# Fitting a nanobody to a DUF2922 protein

The starting design is a nanobody that lays its long CDR3 loop along a strand of its target, a DUF2922 domain-containing protein from Bacillaceae, while its framework and CDR2 rest against a helix.

Target: MAKTLELQFDTRDNKPFSITLSDPVEPVNPAAIAAAMEAIIAQNCFTTSGGDVTAKKGARIVERNENEIVIS

Starting nanobody: QVQLQESGGGLVAAGGSLRLSCAASGNISNIRIEGWYRQAPGKERELVASIFSDGRTNYADSVKGRFTISRDNAKNTVYLAMASLKPEDTAVYYCAALNFPSYSSGSDHYPASLYWGQGTQVTVSS

Predicted starting complex, target first:
Amino acid sequence: MAKTLELQFDTRDNKPFSITLSDPVEPVNPAAIAAAMEAIIAQNCFTTSGGDVTAKKGARIVERNENEIVIS
Amino acid sequence: QVQLQESGGGLVAAGGSLRLSCAASGNISNIRIEGWYRQAPGKERELVASIFSDGRTNYADSVKGRFTISRDNAKNTVYLAMASLKPEDTAVYYCAALNFPSYSSGSDHYPASLYWGQGTQVTVSS
Repeated sequence: MAKTLELQFDTRDNKPFSITLSDPVEPVNPAAIAAAMEAIIAQNCFTTSGGDVTAKKGARIVERNENEIVIS
Repeated sequence: QVQLQESGGGLVAAGGSLRLSCAASGNISNIRIEGWYRQAPGKERELVASIFSDGRTNYADSVKGRFTISRDNAKNTVYLAMASLKPEDTAVYYCAALNFPSYSSGSDHYPASLYWGQGTQVTVSS
């Protein structure tokens, strides 16, 4: 799992809330992602630790790369 | 993985009606939000209508009263009934589904997958 797309949201109590999408379609279409986030907000379907999801905060691709260093 | 197959687009006169279908297959048991989006030439993709797994629906203001989203759980198909179509409704319509394999209330993070259909063209002639 090299890349994920992290969708970041504001919540009622200002606690962090995110949804991570595995296997993001590349290239990322920002308008499509923003529209999907609006569906999440409009449905008000998640109870988070910070209460209701209130707004889009941002989106980013997260990639983890590791290079092993031989130490012996 | 989830596959979404759209159908029902085409050319229709203004004032006419169409019904779009989006059949889902694959690992569909954890889909919680399904929706229809559209993208007109030169414009950004926008949410048209969405439906949650408990049946709650939401609509863009521009289509309220004219479009209806529904789901047939036996067929795993989501529909968009479009009535009183206007030339401004001309766009490629996309079906999308959000799959949440691990959902628990009160969490600060949910893993998910977002799937899109290929799009179906709706053209409304004046």

Residues are numbered sequentially along each chain, without an antibody numbering scheme. Every structure and binding effect described here is predicted by computer, not measured.

CDR3 makes backbone hydrogen bonds with the target's strand at Ser18, Thr20 and Ser22, and with its loop at Thr47 and Ser49. The binder's Phe100, Tyr103 and Tyr110 gather around target Phe46, while CDR2 meets target Gln43.

## 1. Position 109

What does leucine in place of His109 do? It is predicted to diminish binding sharply. Histidine lies against target Ser18 and Thr20 and hydrogen-bonds to the latter. Leucine's side chain cannot make that bond, which may be why no reliable pose emerges.

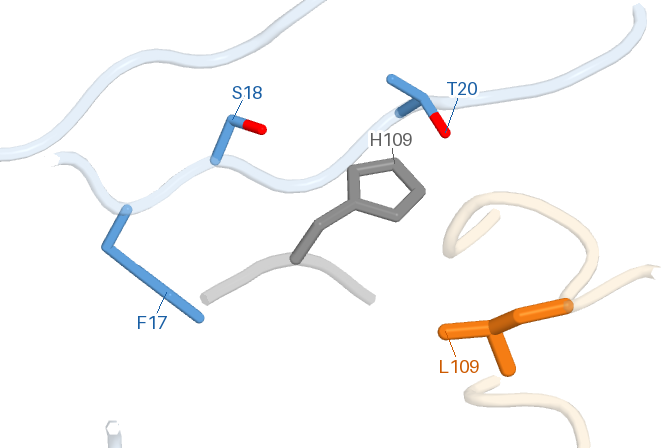
Leucine (orange) in place of His109 (gray), overlaid on the earlier pose beside target Phe17, Ser18 and Thr20 (blue). Here and below, any dashes link polar atoms that lie close in one sampled model; the discussion ignores those that don't recur across predictions.

## 2. Positions 107 and 110

How about threonine in place of Ser107 with aspartate in place of Tyr110? The pair is expected to reduce affinity. Ser107 bonds to target Ser49 through its backbone, and Tyr110 touches target Phe17 and Phe46. A charge beside those rings is plausibly costly, but the new pose is uncertain and neither mutation is tested alone.

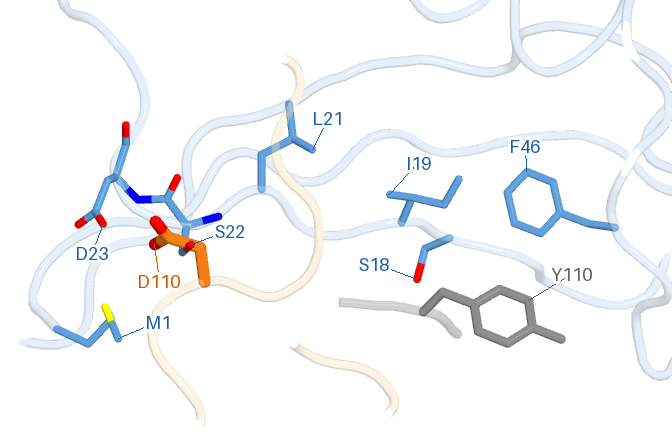
Aspartate in place of Tyr110, overlaid on the earlier pose, with target residues including Ser18, Ile19 and Phe46.

## 3. Positions 57 and 107

What follows from asparagine in place of Thr57 and leucine in place of Ser107? Together they are predicted to destabilize the complex severely. Thr57 only grazes target Gln43, and Ser107 bonds through its backbone, so the old contacts leave this unexplained. No dependable new pose is available.

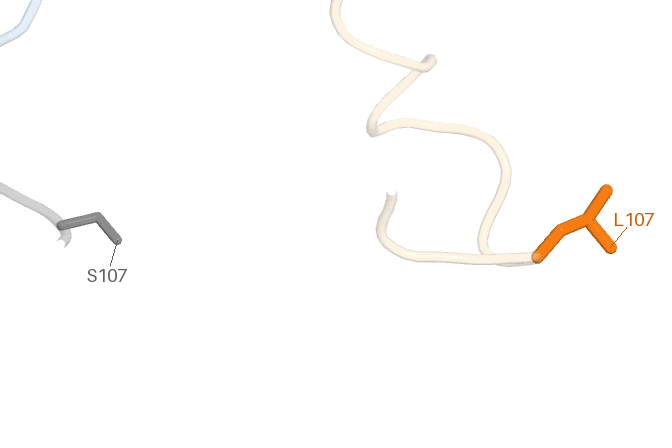
Leucine in place of Ser107, overlaid on the earlier pose, with no target residue near enough to draw.

## 4. Positions 110 and 114

And proline in place of Tyr110 with valine in place of Leu114? These are expected to reduce affinity greatly, and the binder's placement becomes unclear. Tyr110 pairs its backbone with target Ser18 and Thr20, and proline lacks the amide hydrogen such pairing uses. Valine may also fall short of target Leu21 and Ala36, which Leu114 reaches.

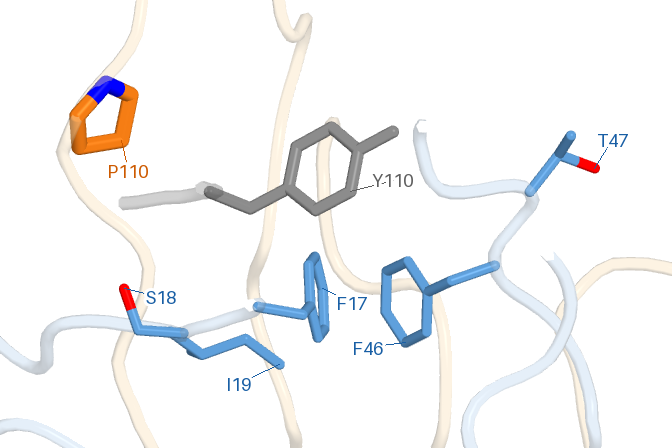
Proline in place of Tyr110, overlaid on the earlier pose near target Phe17, Ser18 and Phe46.

## 5. Positions 100 and 103

What happens with glutamate in place of Phe100 and leucine in place of Tyr103? The combination is predicted to diminish binding steeply. Both original rings contact target Phe46, and Phe100 also meets target Ile19. Removing them while adding a charge probably suits this nonpolar patch poorly, though the new contacts cannot be established.

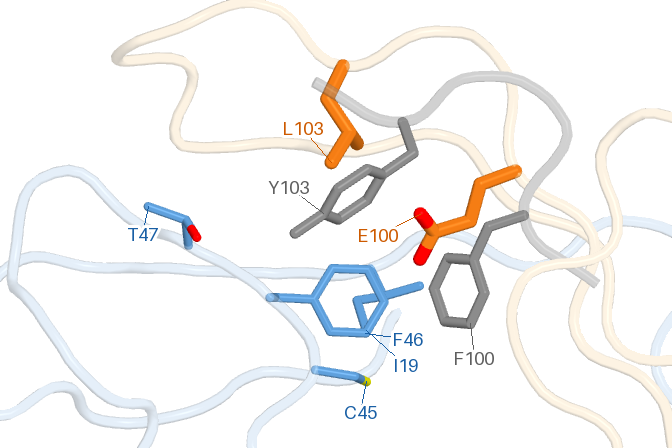
Glutamate in place of Phe100 and leucine in place of Tyr103, with target Ile19, Cys45, Phe46 and Thr47.

## 6. Positions 56 and 109

How does a design fare with tyrosine in place of Arg56 and glutamine in place of His109? Its affinity is expected to be much reduced, with no convincing pose. Arg56 hydrogen-bonds to the backbone of target Gln43, and His109 to target Thr20. Disturbing either could account for the result.

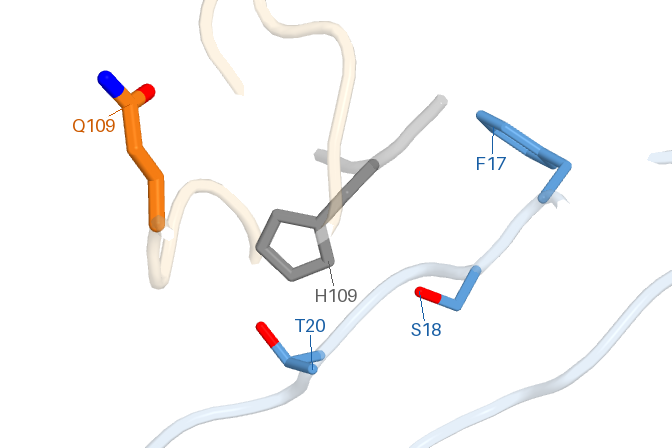
Glutamine in place of His109, overlaid on the earlier pose beside target Phe17, Ser18 and Thr20.

## 7. Positions 33 and 108

What about valine in place of Ile33 and histidine in place of Asp108? They are predicted to destabilize the complex greatly, leaving its arrangement unresolved. The shorter valine might lose Ile33's packing against target Ile40 and Cys45. Asp108 bonds to target Ser18 through its backbone, which says little about its side chain's role.

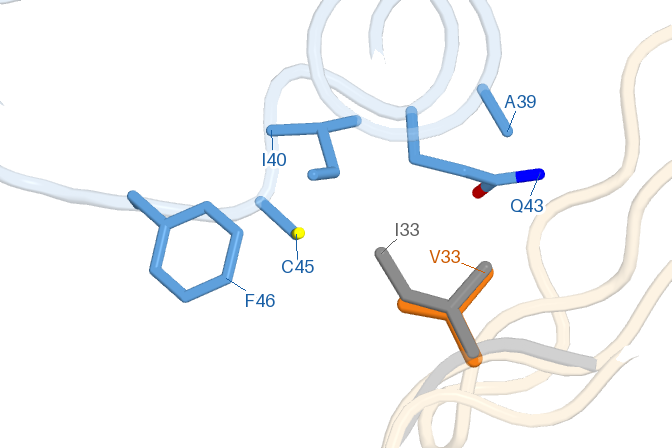
Valine in place of Ile33, overlaid on the earlier pose near target Ile40, Gln43 and Cys45.

## 8. Position 100

What is the effect of proline in place of Phe100? It is expected to reduce affinity drastically, and no trustworthy pose is found. Proline removes the ring that touches target Ile19 and Phe46 and restricts the backbone, so lost packing and a reshaped loop are both possible causes.

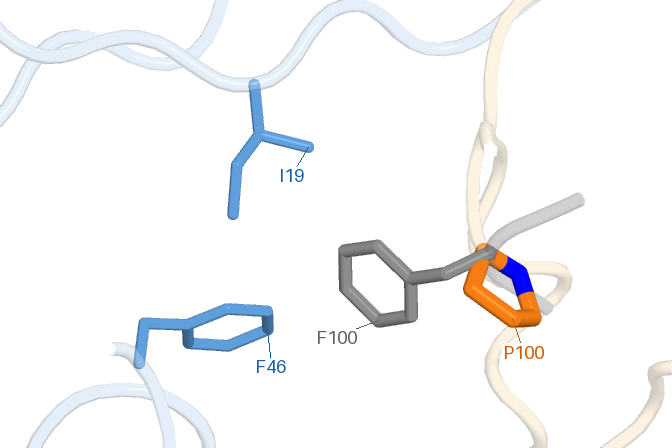
Proline in place of Phe100, overlaid on the earlier pose beside target Ile19 and Phe46.

## 9. Position 110

Where does valine in place of Tyr110 lead? It is predicted to boost binding, and this design replaces the starting one as the best design so far. Valine keeps the packing against target Phe17 and Phe46 and the backbone bonds to target Ser18 and Thr20. Tyrosine's bond to target Thr47 disappears, as does the contact between binder Phe100 and target Ile19. Valine is nonpolar and favors strand conformations, unlike aspartate or proline, so it may support the backbone pairing.

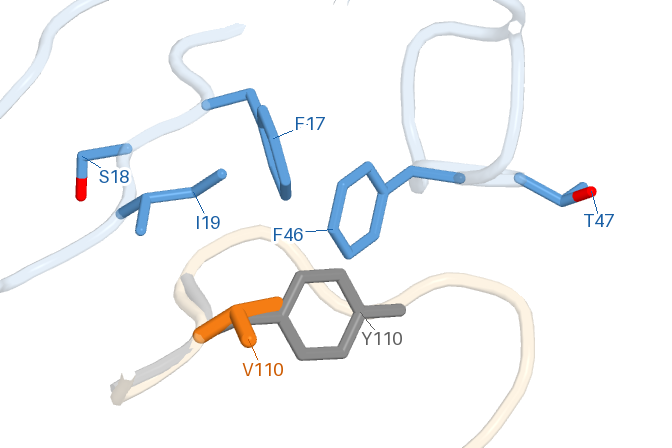
Valine in place of Tyr110, with target Phe17, Ser18, Ile19, Phe46 and Thr47.

## 10. Position 50

With Val110 retained, what does asparagine in place of Ser50 do? The mutation is predicted to destabilize the complex. Serine hydrogen-bonds to target Gln43 through both backbone and side chain, whereas asparagine merely brushes target Ala39. Some packing is gained elsewhere, but binder Ile33 loses target Cys45, and binder Tyr37 loses target Ala35 and Ala36.

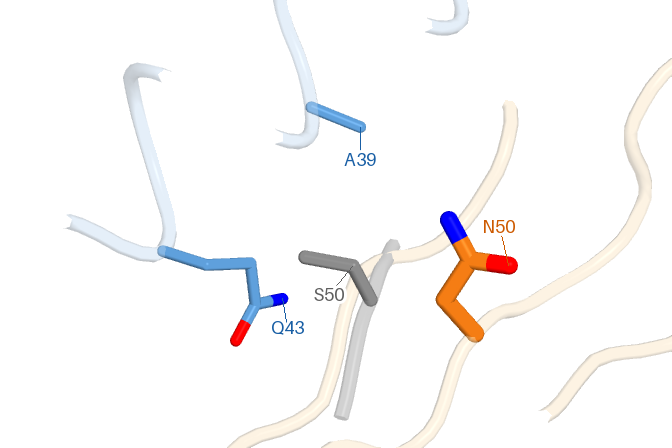
Asparagine in place of Ser50, with target Ala39 and Gln43.

## 11. Position 50

And isoleucine in place of Ser50? It is expected to reduce affinity relative to the best design so far. The bonds to target Gln43 vanish again, leaving a glancing contact with target Ala39. The binder's Ile33 and Tyr37 lose packing, although its Leu98 and Trp116 gain some. Both replacements are larger than serine, suggesting that this spot suits a small hydrogen-bonding residue.

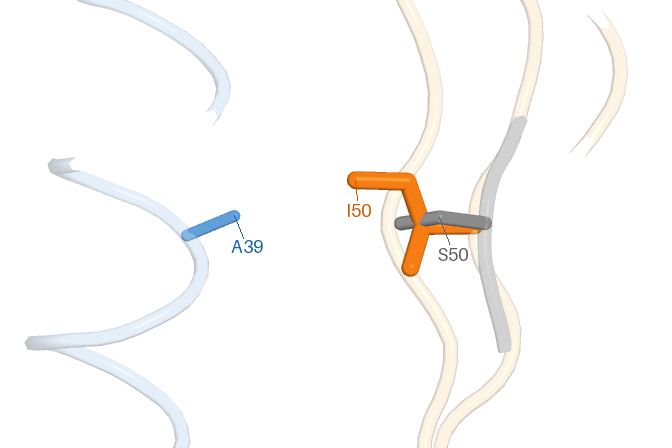
Isoleucine in place of Ser50 beside target Ala39, with the old binder overlaid on the new pose.

## 12. Position 112

What comes of asparagine in place of Ala112? Binding is predicted to diminish greatly. Alanine pairs its backbone with target Thr20 and Ser22. A larger side chain may crowd that close approach, though the new pose is too uncertain to confirm it.

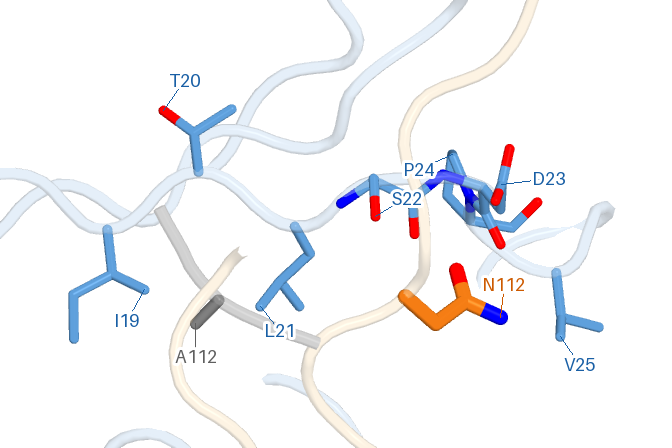
Asparagine in place of Ala112, overlaid on the earlier pose along target Ile19 through Val25.

## 13. Positions 56 and 112

How about asparagine in place of Arg56 with glycine in place of Ala112? This pair is predicted to stabilize the complex, and both join Val110 in the best design so far. Where arginine bonds to the backbone of target Gln43, asparagine bonds to that residue through its own backbone and side chain. Glycine preserves the pairing with target Thr20 and Ser22, and binder Phe100 regains target Ile19. Either mutation could supply the gain.

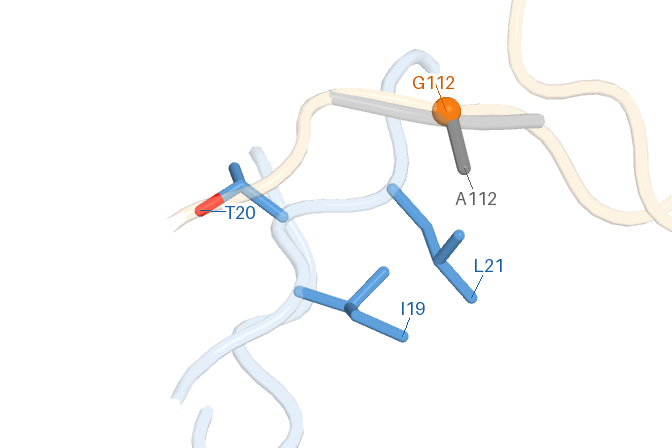
Glycine in place of Ala112, with target Ile19, Thr20 and Leu21.

## 14. Positions 106 and 113

What do serine in place of Gly106 and proline in place of Ser113 bring? They are expected to reduce affinity sharply, with no reliable pose. Gly106 makes backbone bonds with target Thr47 and Ser49, perhaps using a bend that glycine adopts easily. Ser113 hydrogen-bonds to target Ser22 through a hydroxyl that proline lacks. The two effects cannot be separated.

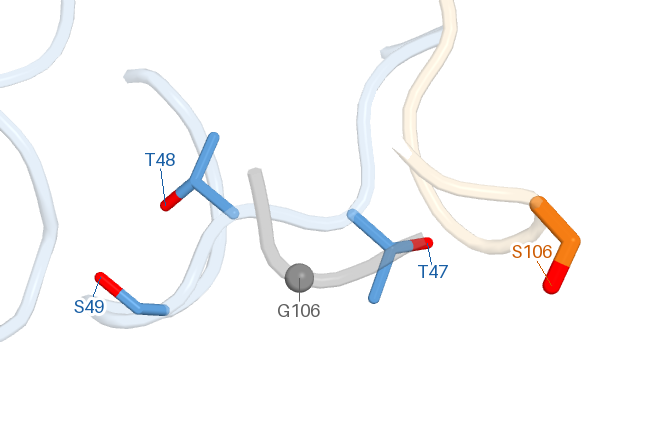
Serine in place of Gly106, overlaid on the earlier pose beside target Thr47, Thr48 and Ser49.

## 15. Positions 52 and 58

What results from threonine in place of Phe52 and isoleucine in place of Asn58? They are expected to enhance affinity, and both are kept. Threonine retains contact with target Gln43 but gives up target Cys45. Isoleucine loses asparagine's hydrogen bond to target Ala42 but lies against both Ala42 and Gln43. Binder Ser50 also gains packing against Gln43, while some contacts elsewhere are lost. A closer fit around this glutamine may explain the pair's benefit.

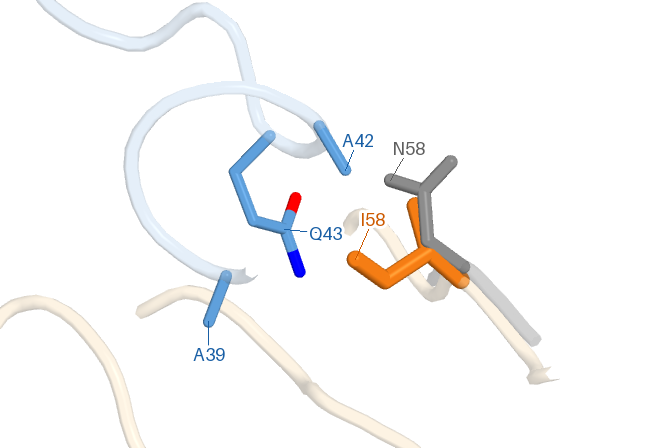
Isoleucine in place of Asn58, with target Ala39, Ala42 and Gln43.

## 16. Positions 33 and 56

What happens with leucine in place of Ile33 and threonine in place of Asn56? The pair is predicted to diminish binding and is not kept. Leucine still touches target Ile40 but trades target Cys45 for Gln43. Threonine keeps the backbone bond to Gln43 and loses the side-chain one. Either change could be responsible.

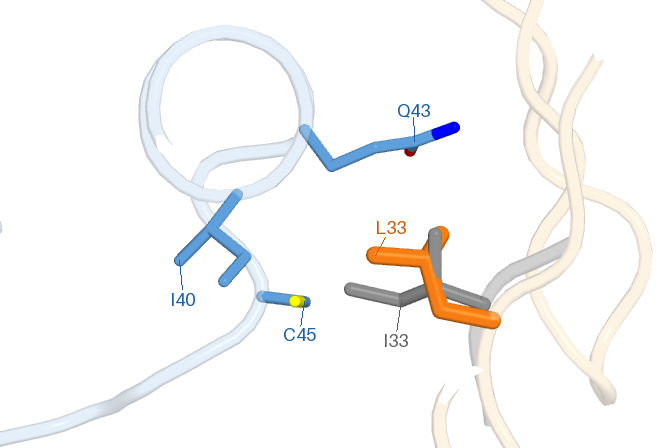
Leucine in place of Ile33, with target Ile40, Gln43 and Cys45.

## What the predictions favor

Design 15 is the best overall and is predicted to bind far better than the start. It carries threonine in place of Phe52, asparagine in place of Arg56, isoleucine in place of Asn58, valine in place of Tyr110 and glycine in place of Ala112. Its interface is modelled with confidence.

Final nanobody: QVQLQESGGGLVAAGGSLRLSCAASGNISNIRIEGWYRQAPGKERELVASITSDGNTIYADSVKGRFTISRDNAKNTVYLAMASLKPEDTAVYYCAALNFPSYSSGSDHVPGSLYWGQGTQVTVSS

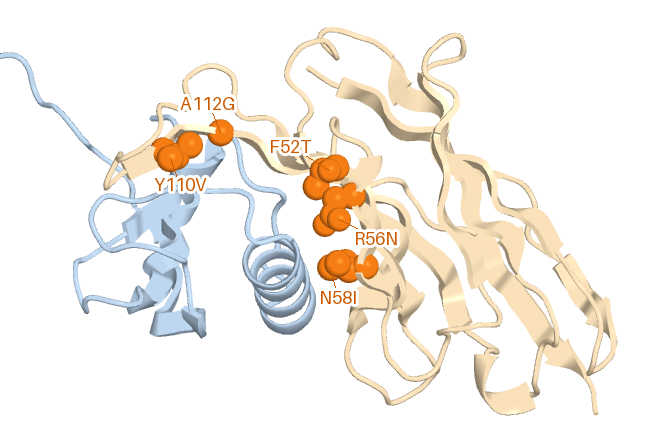
The final complex, with the target pale blue, the binder pale orange and side chains that differ from the start as orange spheres.

Along the target's strand, the predictions favor intact CDR3 backbone pairing, with a hydrogen-bonding histidine at binder position 109, a nonpolar valine at 110 and a very small residue at 112. Around target Phe46, they favor keeping the binder's aromatic Phe100 and Tyr103, with Ile33 against target Ile40 and Cys45. Around target Gln43, they favor small polar binder residues, Ser50, Thr52 and Asn56, flanked by nonpolar Ile58, though only position 50 is tested alone.

The predictions argue against larger side chains at binder positions 50 and 112, leucine at 109 and proline at 100. Paired mutations also suggest, less certainly, avoiding negative charge at 100 or 110 and proline at 110 or 113.